The target is the Tetracyclin repressor-like C-terminal domain-containing protein from Protofrankia.

Target sequence: MQHFGSKEALFQAASAIDFDLAGCLPGPPDELGGRVLSYLLQQLDKQPDAMLATLRSMLTHEQAAEAVRYAFLDDGAVKIAGALDGDEAALRSGLICTLLVGLIVTRHLLKIDEVEQASPERLIALLEPCLLPLLRGDNTPAAVGSG

Starting binder sequence: MRRSRFRREVRRLRRKLDRYMRRHGFSRNERDFIMELFRVRARDAADGGSSTSRRQLRAIKRVVDAA

Structure prediction before any mutation:
Amino acid sequence: MQHFGSKEALFQAASAIDFDLAGCLPGPPDELGGRVLSYLLQQLDKQPDAMLATLRSMLTHEQAAEAVRYAFLDDGAVKIAGALDGDEAALRSGLICTLLVGLIVTRHLLKIDEVEQASPERLIALLEPCLLPLLRGDNTPAAVGSG
Amino acid sequence: MRRSRFRREVRRLRRKLDRYMRRHGFSRNERDFIMELFRVRARDAADGGSSTSRRQLRAIKRVVDAA
């Protein structure tokens, strides 16, 4: 029994990313991407400092990286995958979350001028169509399982 | 009254958190990171009454009090 459990518990409590996609899941399937993007952008505008601090620290602190991985991959992507049909739902969901993390990084950490200055509505309008193939699975290669 | 009681509770928790981290071998960088997050959550809970931030502060409290 190691005290790393106690240290781990504190890191989880303090570095938890307040990002729960459960409320986004109900609704028309084709609009799921828009709901997720809207939720993400709204959360960042309301409480950016704690999430951004954890994201900045993920490159230098293993526990911060674990919190980011949990929020977007072990929890977020799993919830999205449960709402998807078709092959490779877990991979497609992880790629959707890749776009979400990339948006956070470019808009709030790197602060690329065009991305930072764009309205949330414009970002959703441009990004939502990009998510549809991943949500529908239309572009998933049919022969992936063959080898 | 609620605001002053909350501020006293936050200060008490901050001291417990600092002692907990030093006792459990957190490095200085780890302590600074955790303390930064704690301050952000305390500010959010005070200013807007954020239930999420209050819940997260209680989770921290449960960890440091259980040790």

All structures and changes in binding described here are a computer model's predictions, not measurements.

## Mutant 1

What do M21→I, E36→T and T52→V, one in each binder helix, do together?

Result: The mutant is less likely to bind, by the model, and is set aside. M21 rests against target L10, which the shorter isoleucine only grazes, a possible reason for the loss. V52 meets target D18 as threonine does, and position 36 has no lasting contact either way.

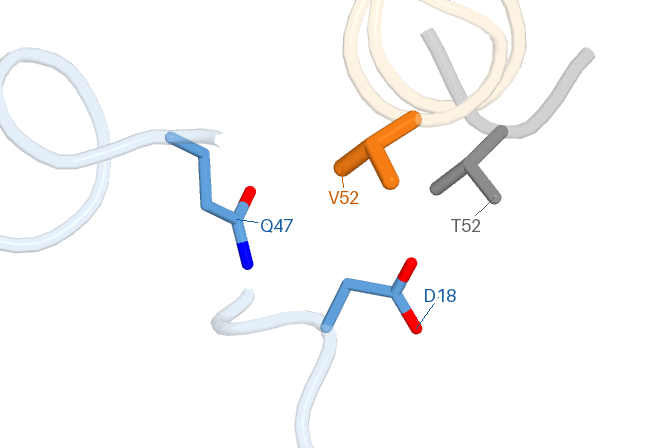
T52→V near target D18 and Q47, with the old side chain gray, the new one orange and target residues blue. Only one of the repeated predictions is pictured each time, with dashes for its possible hydrogen bonds; a bond that most other predictions lack is treated as absent in the text.

## Mutant 2

How does the starting binder respond to F33→Y in helix 2, with T52→F and V63→I in helix 3?

Result: The combination is predicted to be advantageous and becomes the best design so far. Y33 keeps the ring against target F11, S57 and A64, exchanges T54 for H61, and adds a hydrogen bond to S15. F52 extends beyond target D18 to cover A16 and I17, while I63 stays on A9 and L10. Broader packing and the new bond may both help.

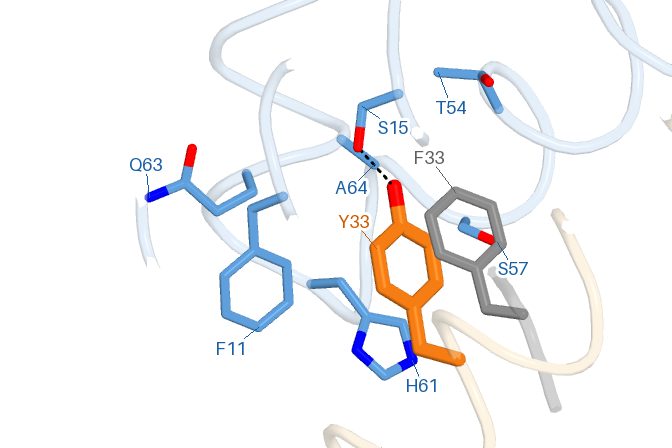
F33→Y among target F11, S15, S57, H61 and A64.

## Mutant 3

What happens with the polar pair Y33→N and L37→Q in helix 2?

Result: The model predicts they are tolerated, with no clear gain, so neither is kept. N33 gives up the ring's packing on target F11 and A64 and its bond to S15, but hydrogen-bonds to S57. Q37 retains leucine's contacts with target A14 and A53, adding bonds to T54, S57 and the A53 backbone. These bonds may offset the lost packing.

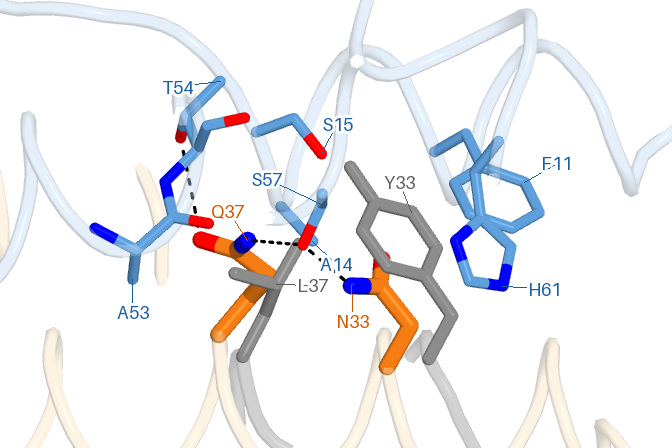
Y33→N and L37→Q near target F11, A14, A53, T54 and S57.

## Mutant 4

How do the hydrophobic mutations Q56→F and A59→I fare in helix 3?

Result: By the model, binding becomes far less likely. Q56 hydrogen-bonds to the backbone of target A13; phenylalanine cannot, and lies against A14 instead. I59, like alanine, only brushes target A13, and binder I63 loses target A9. The added bulk may seat the helix poorly.

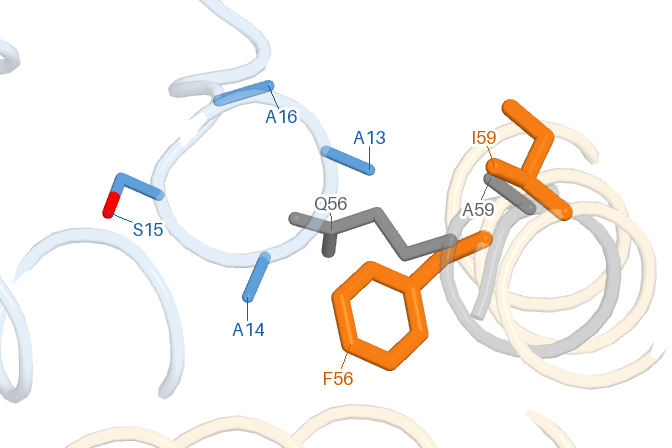
Q56→F and A59→I beside target A13 to A16.

## Mutant 5

What follows from F52→V, S53→P and I60→T, all in helix 3?

Result: The set is predicted to be severely damaging. V52 abandons target A16 and I17 and scarcely reaches D18. T60 keeps only a trace of isoleucine's packing on target L10 and A14. Position 53 has no persistent contact, though proline could disturb the helix. Any of these might contribute.

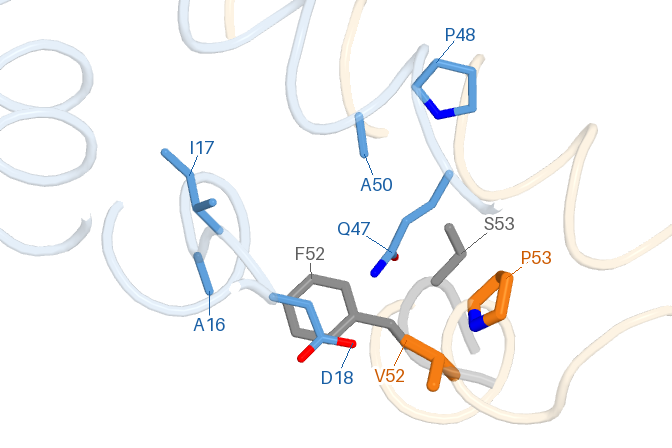
F52→V and S53→P near target A16, I17 and D18.

## Mutant 6

What does Q56→R do alone in helix 3?

Result: It makes binding less likely in the model. Arginine leans on target A16 in place of glutamine's bond to the A13 backbone, and binder L37 loses target A53. The shorter, neutral amide seems to fit this spot better.

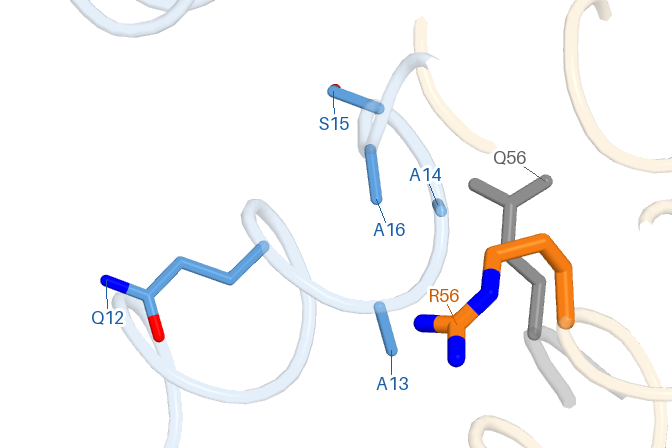
Q56→R beside target Q12 to A16.

## Mutant 7

How does helix 2 take L37→N with D44→G?

Result: The predicted damage is large. N37 touches target A14 and hydrogen-bonds to T54 but loses A53, which both leucine and glutamine reach. Binder I60 also loses target A14. Position 44 has no stable contact before or after, but glycine may weaken the helix, so asparagine need not be the cause.

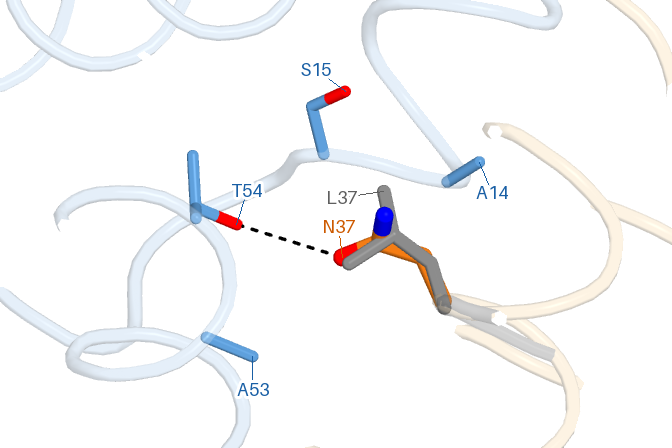
L37→N near target A14, S15, A53 and T54.

## Mutant 8

What comes of N29→D and E30→D in helix 2, with F52→E in helix 3?

Result: The mutant is about as likely to bind, by the model, and is not adopted. D29 remains marginal to target H61, and D30 keeps target F11 but loses the salt bridge to K7. E52 leaves target A16 and I17 and brings negative charge close to D18. A new salt bridge from binder R55 to target D18 may compensate.

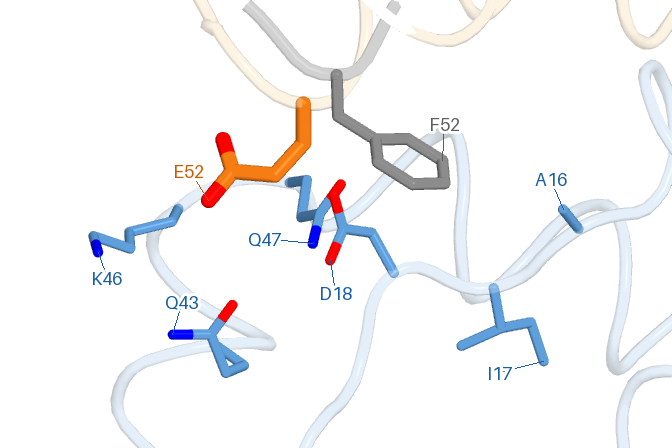
F52→E near target A16, I17, D18 and Q47.

## Mutant 9

What is the effect of F26→K in the loop after helix 1, with E30→K and L37→W in helix 2?

Result: Binding is predicted to be much less likely, and the model cannot place the binder reliably. The mutations remove a ring lying on target K7, L10 and F11, reverse the charge paired with K7, and add bulk by A14 and A53. Each is a plausible problem, but the new contacts are unknown.

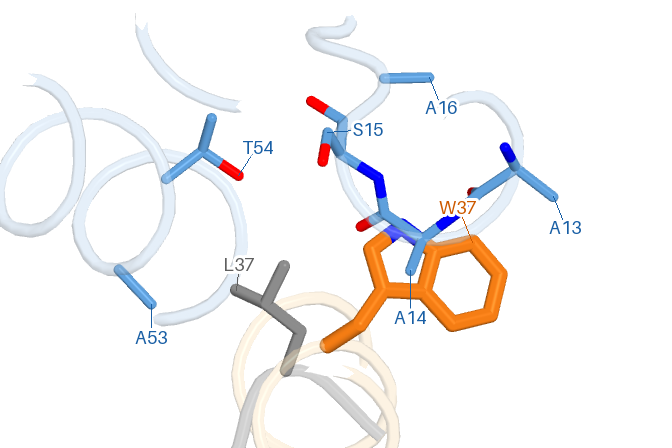
L37→W, laid onto the earlier design's pose, near target A14, A53 and T54.

## Mutant 10

How does Y20→R play out in helix 1?

Result: This single mutation is predicted to be highly damaging. Tyrosine lies against target L10, whereas arginine finds no lasting partner. The binder shifts, pulling its I34 off target L10 and its F52 off A16 and I17. The ring probably helps hold the whole binder in position.

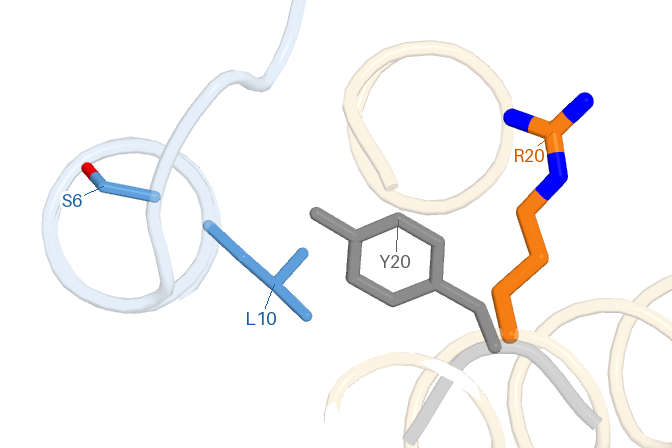
Y20→R beside target S6 and L10.

## Mutant 11

What happens when F52→E and Q56→R meet in helix 3?

Result: The model finds the pair less likely to bind. E52 loses phenylalanine's packing and sits near the like charge of target D18. R56 forms a salt bridge with that aspartate and bonds to the target backbone at Q12 instead of A13, apparently too little to make up the loss.

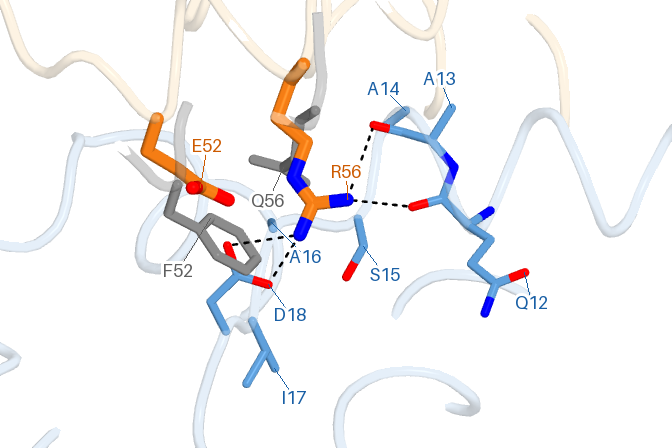
Q56→R and F52→E along target Q12 to D18.

## Mutant 12

How do F26→R in the loop and R41→K in helix 2 fare?

Result: They are predicted to be very damaging, leaving no trustworthy arrangement of the complex. F26 normally covers target K7, L10 and F11, while R41 bonds to the target backbone at A16 and A50. Mutant 9 also puts a positive charge at 26, which casts suspicion there without isolating it.

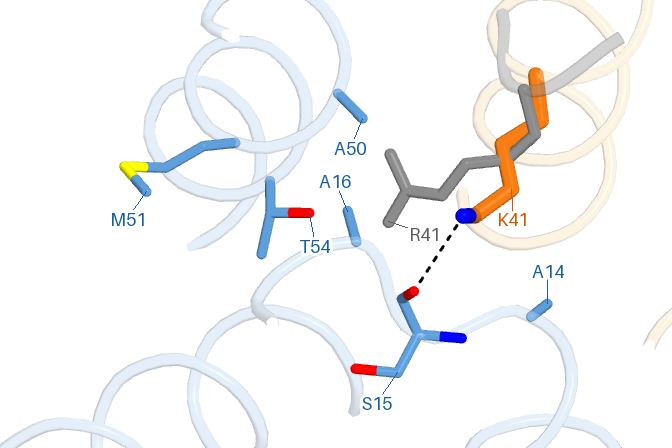
R41→K near target A14, A16 and A50.

## Mutant 13

What do L17→F, D44→W and I63→E, spread across the three helices, do?

Result: The mutant is far less likely to bind, by the model, which settles on no dependable placement. L17 and I63 both contact target L10, and I63 also meets A9; D44 has no regular partner. Crowding L10 or burying glutamate beside it could be responsible.

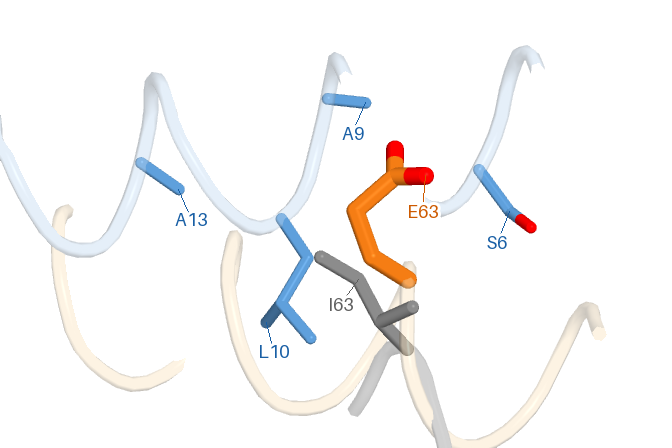
I63→E near target S6, A9, L10 and A13.

## Mutant 14

What about H24→Q at the end of helix 1, G25→Y in the loop and D44→M in helix 2?

Result: The trio is predicted to be tolerated, without a benefit, and is not carried forward. Q24 loses histidine's faint contact with target S6 and K7, Y25 lacks glycine's backbone bond to K7, and M44 gains packing on target Q47. Binder Q56 also loses its bond to target A13, so that bond seems dispensable here.

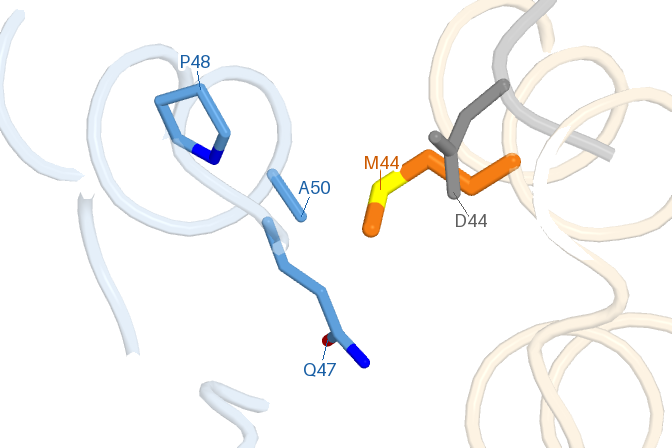
D44→M near target Q47, P48 and A50.

## Mutant 15

How does helix 3 respond to Q56→H and I60→F?

Result: The predicted likelihood of binding falls sharply. H56 preserves the bond to the backbone of target A13 and adds packing on A13 and A16, while F60 meets L10 and A14 as isoleucine does. These contacts do not explain the drop.

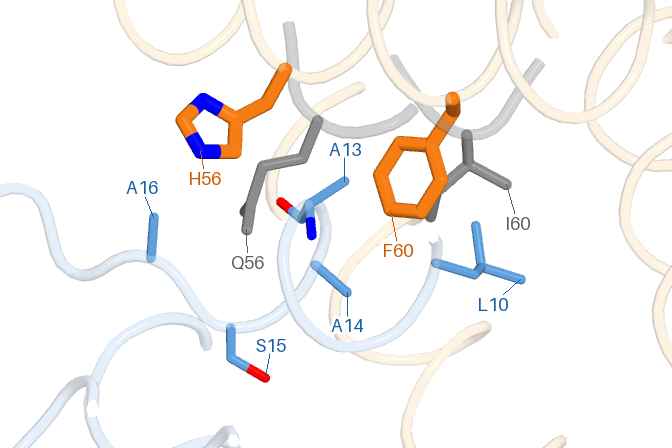
Q56→H and I60→F near target L10, A13, A14 and A16.

## Mutant 16

What does R41→H do by itself in helix 2?

Result: Binding is more likely, by the model, and this becomes the best design so far. Arginine bonds to the target backbone at A16 and A50 and rests on A50; histidine instead packs against A14 and bonds to its backbone. A compact ring may suit this alanine-rich surface, even though binder D44 now approaches the like charge of target D49.

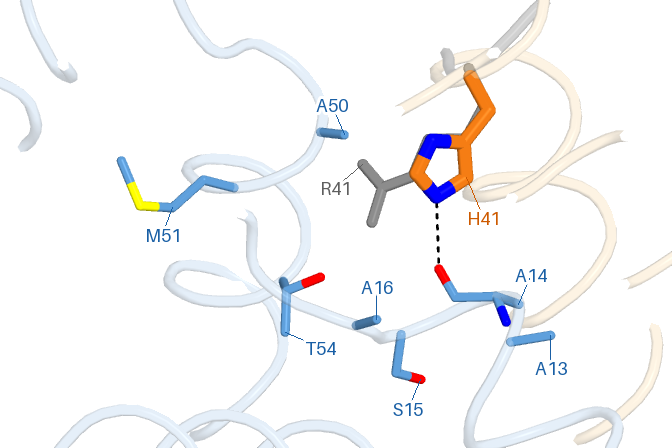
R41→H near target A14, A16 and A50.

## Mutant 17

With H41 in place, what do Y33→H in helix 2 and F52→A in helix 3 do?

Result: Together they are predicted to be damaging. H33 keeps target F11, S57 and H61 but loses A64 and the bond to S15. A52 reaches only target D18. The smaller side chains probably cover too little, despite a new salt bridge between binder R55 and target D18.

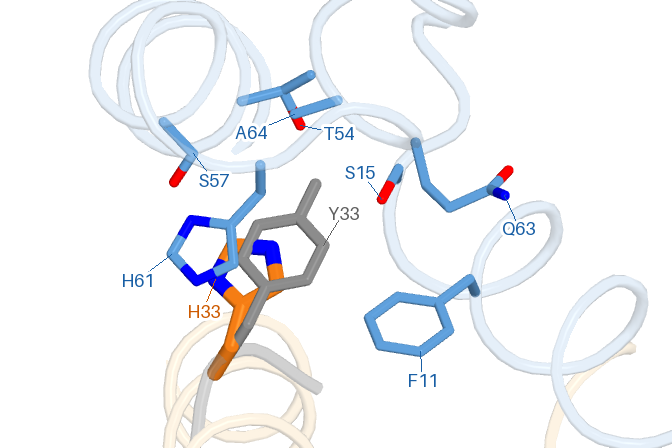
Y33→H among target F11, S15, S57, H61 and A64.

## Mutant 18

How does F52→E fare alone in helix 3?

Result: The model makes binding far less likely. Glutamate loses target A16 and I17 and again sits by the negative D18. No new salt bridge to D18 appears, unlike in mutants 8 and 11. That may explain the larger loss, although those mutants also carry R41 rather than H41.

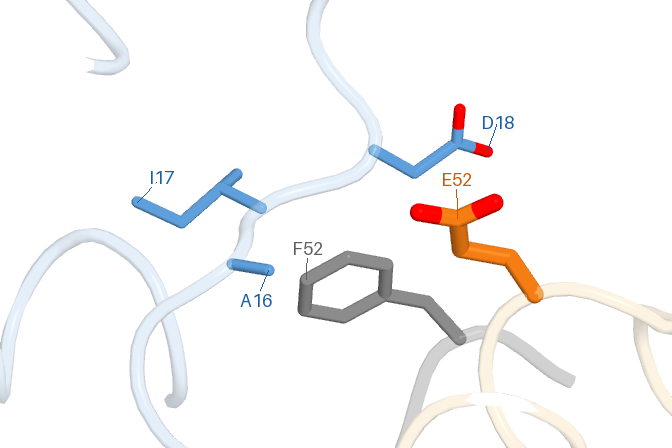
F52→E beside target A16, I17 and D18.

## Mutant 19

What comes of V40→A and G48→Y in helix 2?

Result: The pair is predicted to be advantageous and is kept. A40 retains valine's contacts with target D49 and A50. Y48 packs against target Q47 and hydrogen-bonds to it, where glycine has no steady contact. Binder E36 gains a salt bridge to target R56, and binder H41 reaches target A50. Alanine may allow a closer approach while tyrosine widens the interface, but neither is tested alone.

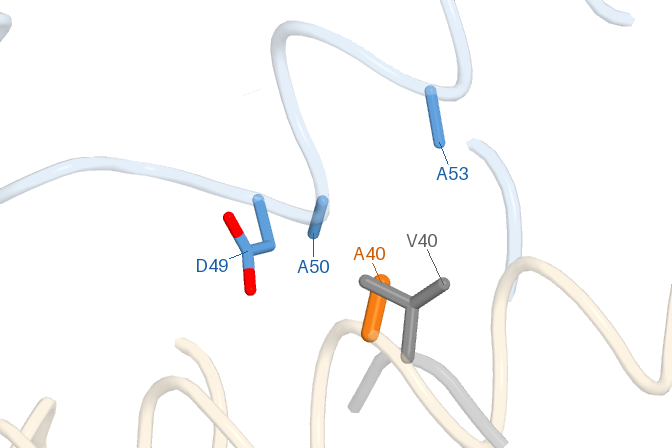
V40→A near target D49, A50 and A53.

## What the predictions favor

Mutant 19 is the best design overall, carrying F33→Y, V40→A, R41→H, G48→Y, T52→F and V63→I. By the model, it is far more likely to bind than the starting binder, and its interface is predicted with confidence.

Final binder sequence: MRRSRFRREVRRLRRKLDRYMRRHGFSRNERDYIMELFRAHARDAADYGSSFSRRQLRAIKRIVDAA

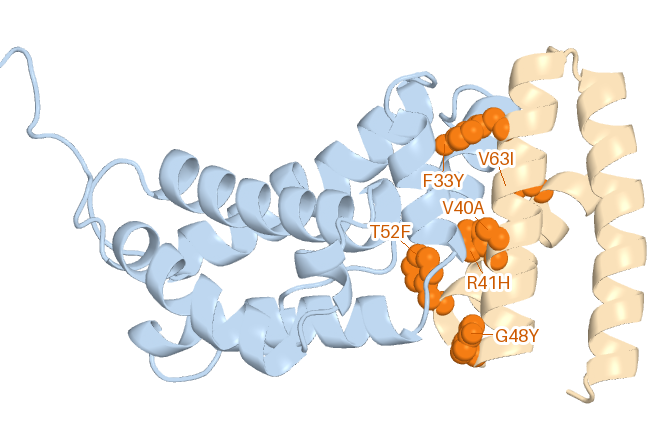
The whole final complex, with the target pale blue, the binder pale orange and side chains that differ from the start as orange spheres.

The predictions favor a hydrophobic cluster around target L10, F11 and A14, supplied by binder L17, Y20, M21, F26, I34, L37, I60 and I63. They also favor aromatic rings at binder 33, against target F11 and S57, and at 52, across target A16 to D18. Polar side chains are tolerated at 33 and 37 as an asparagine and glutamine pair that makes new hydrogen bonds.

Along the target backbone at A13 and A14, the model prefers modestly sized hydrogen-bonding residues, glutamine at binder 56 and histidine at 41, over arginine. Toward target Q47 to A50, it favors alanine at binder 40 together with tyrosine at 48. Binder E30, E36 and R43 add salt bridges to target K7, R56 and D49, respectively, though the first can be lost without a net predicted cost in mutant 8.

The clearest things to avoid are arginine at binder 20 and an uncompensated negative charge at 52. Charges at 26 or 63, and threonine or phenylalanine at 60, are also suspect, but appear only alongside other mutations.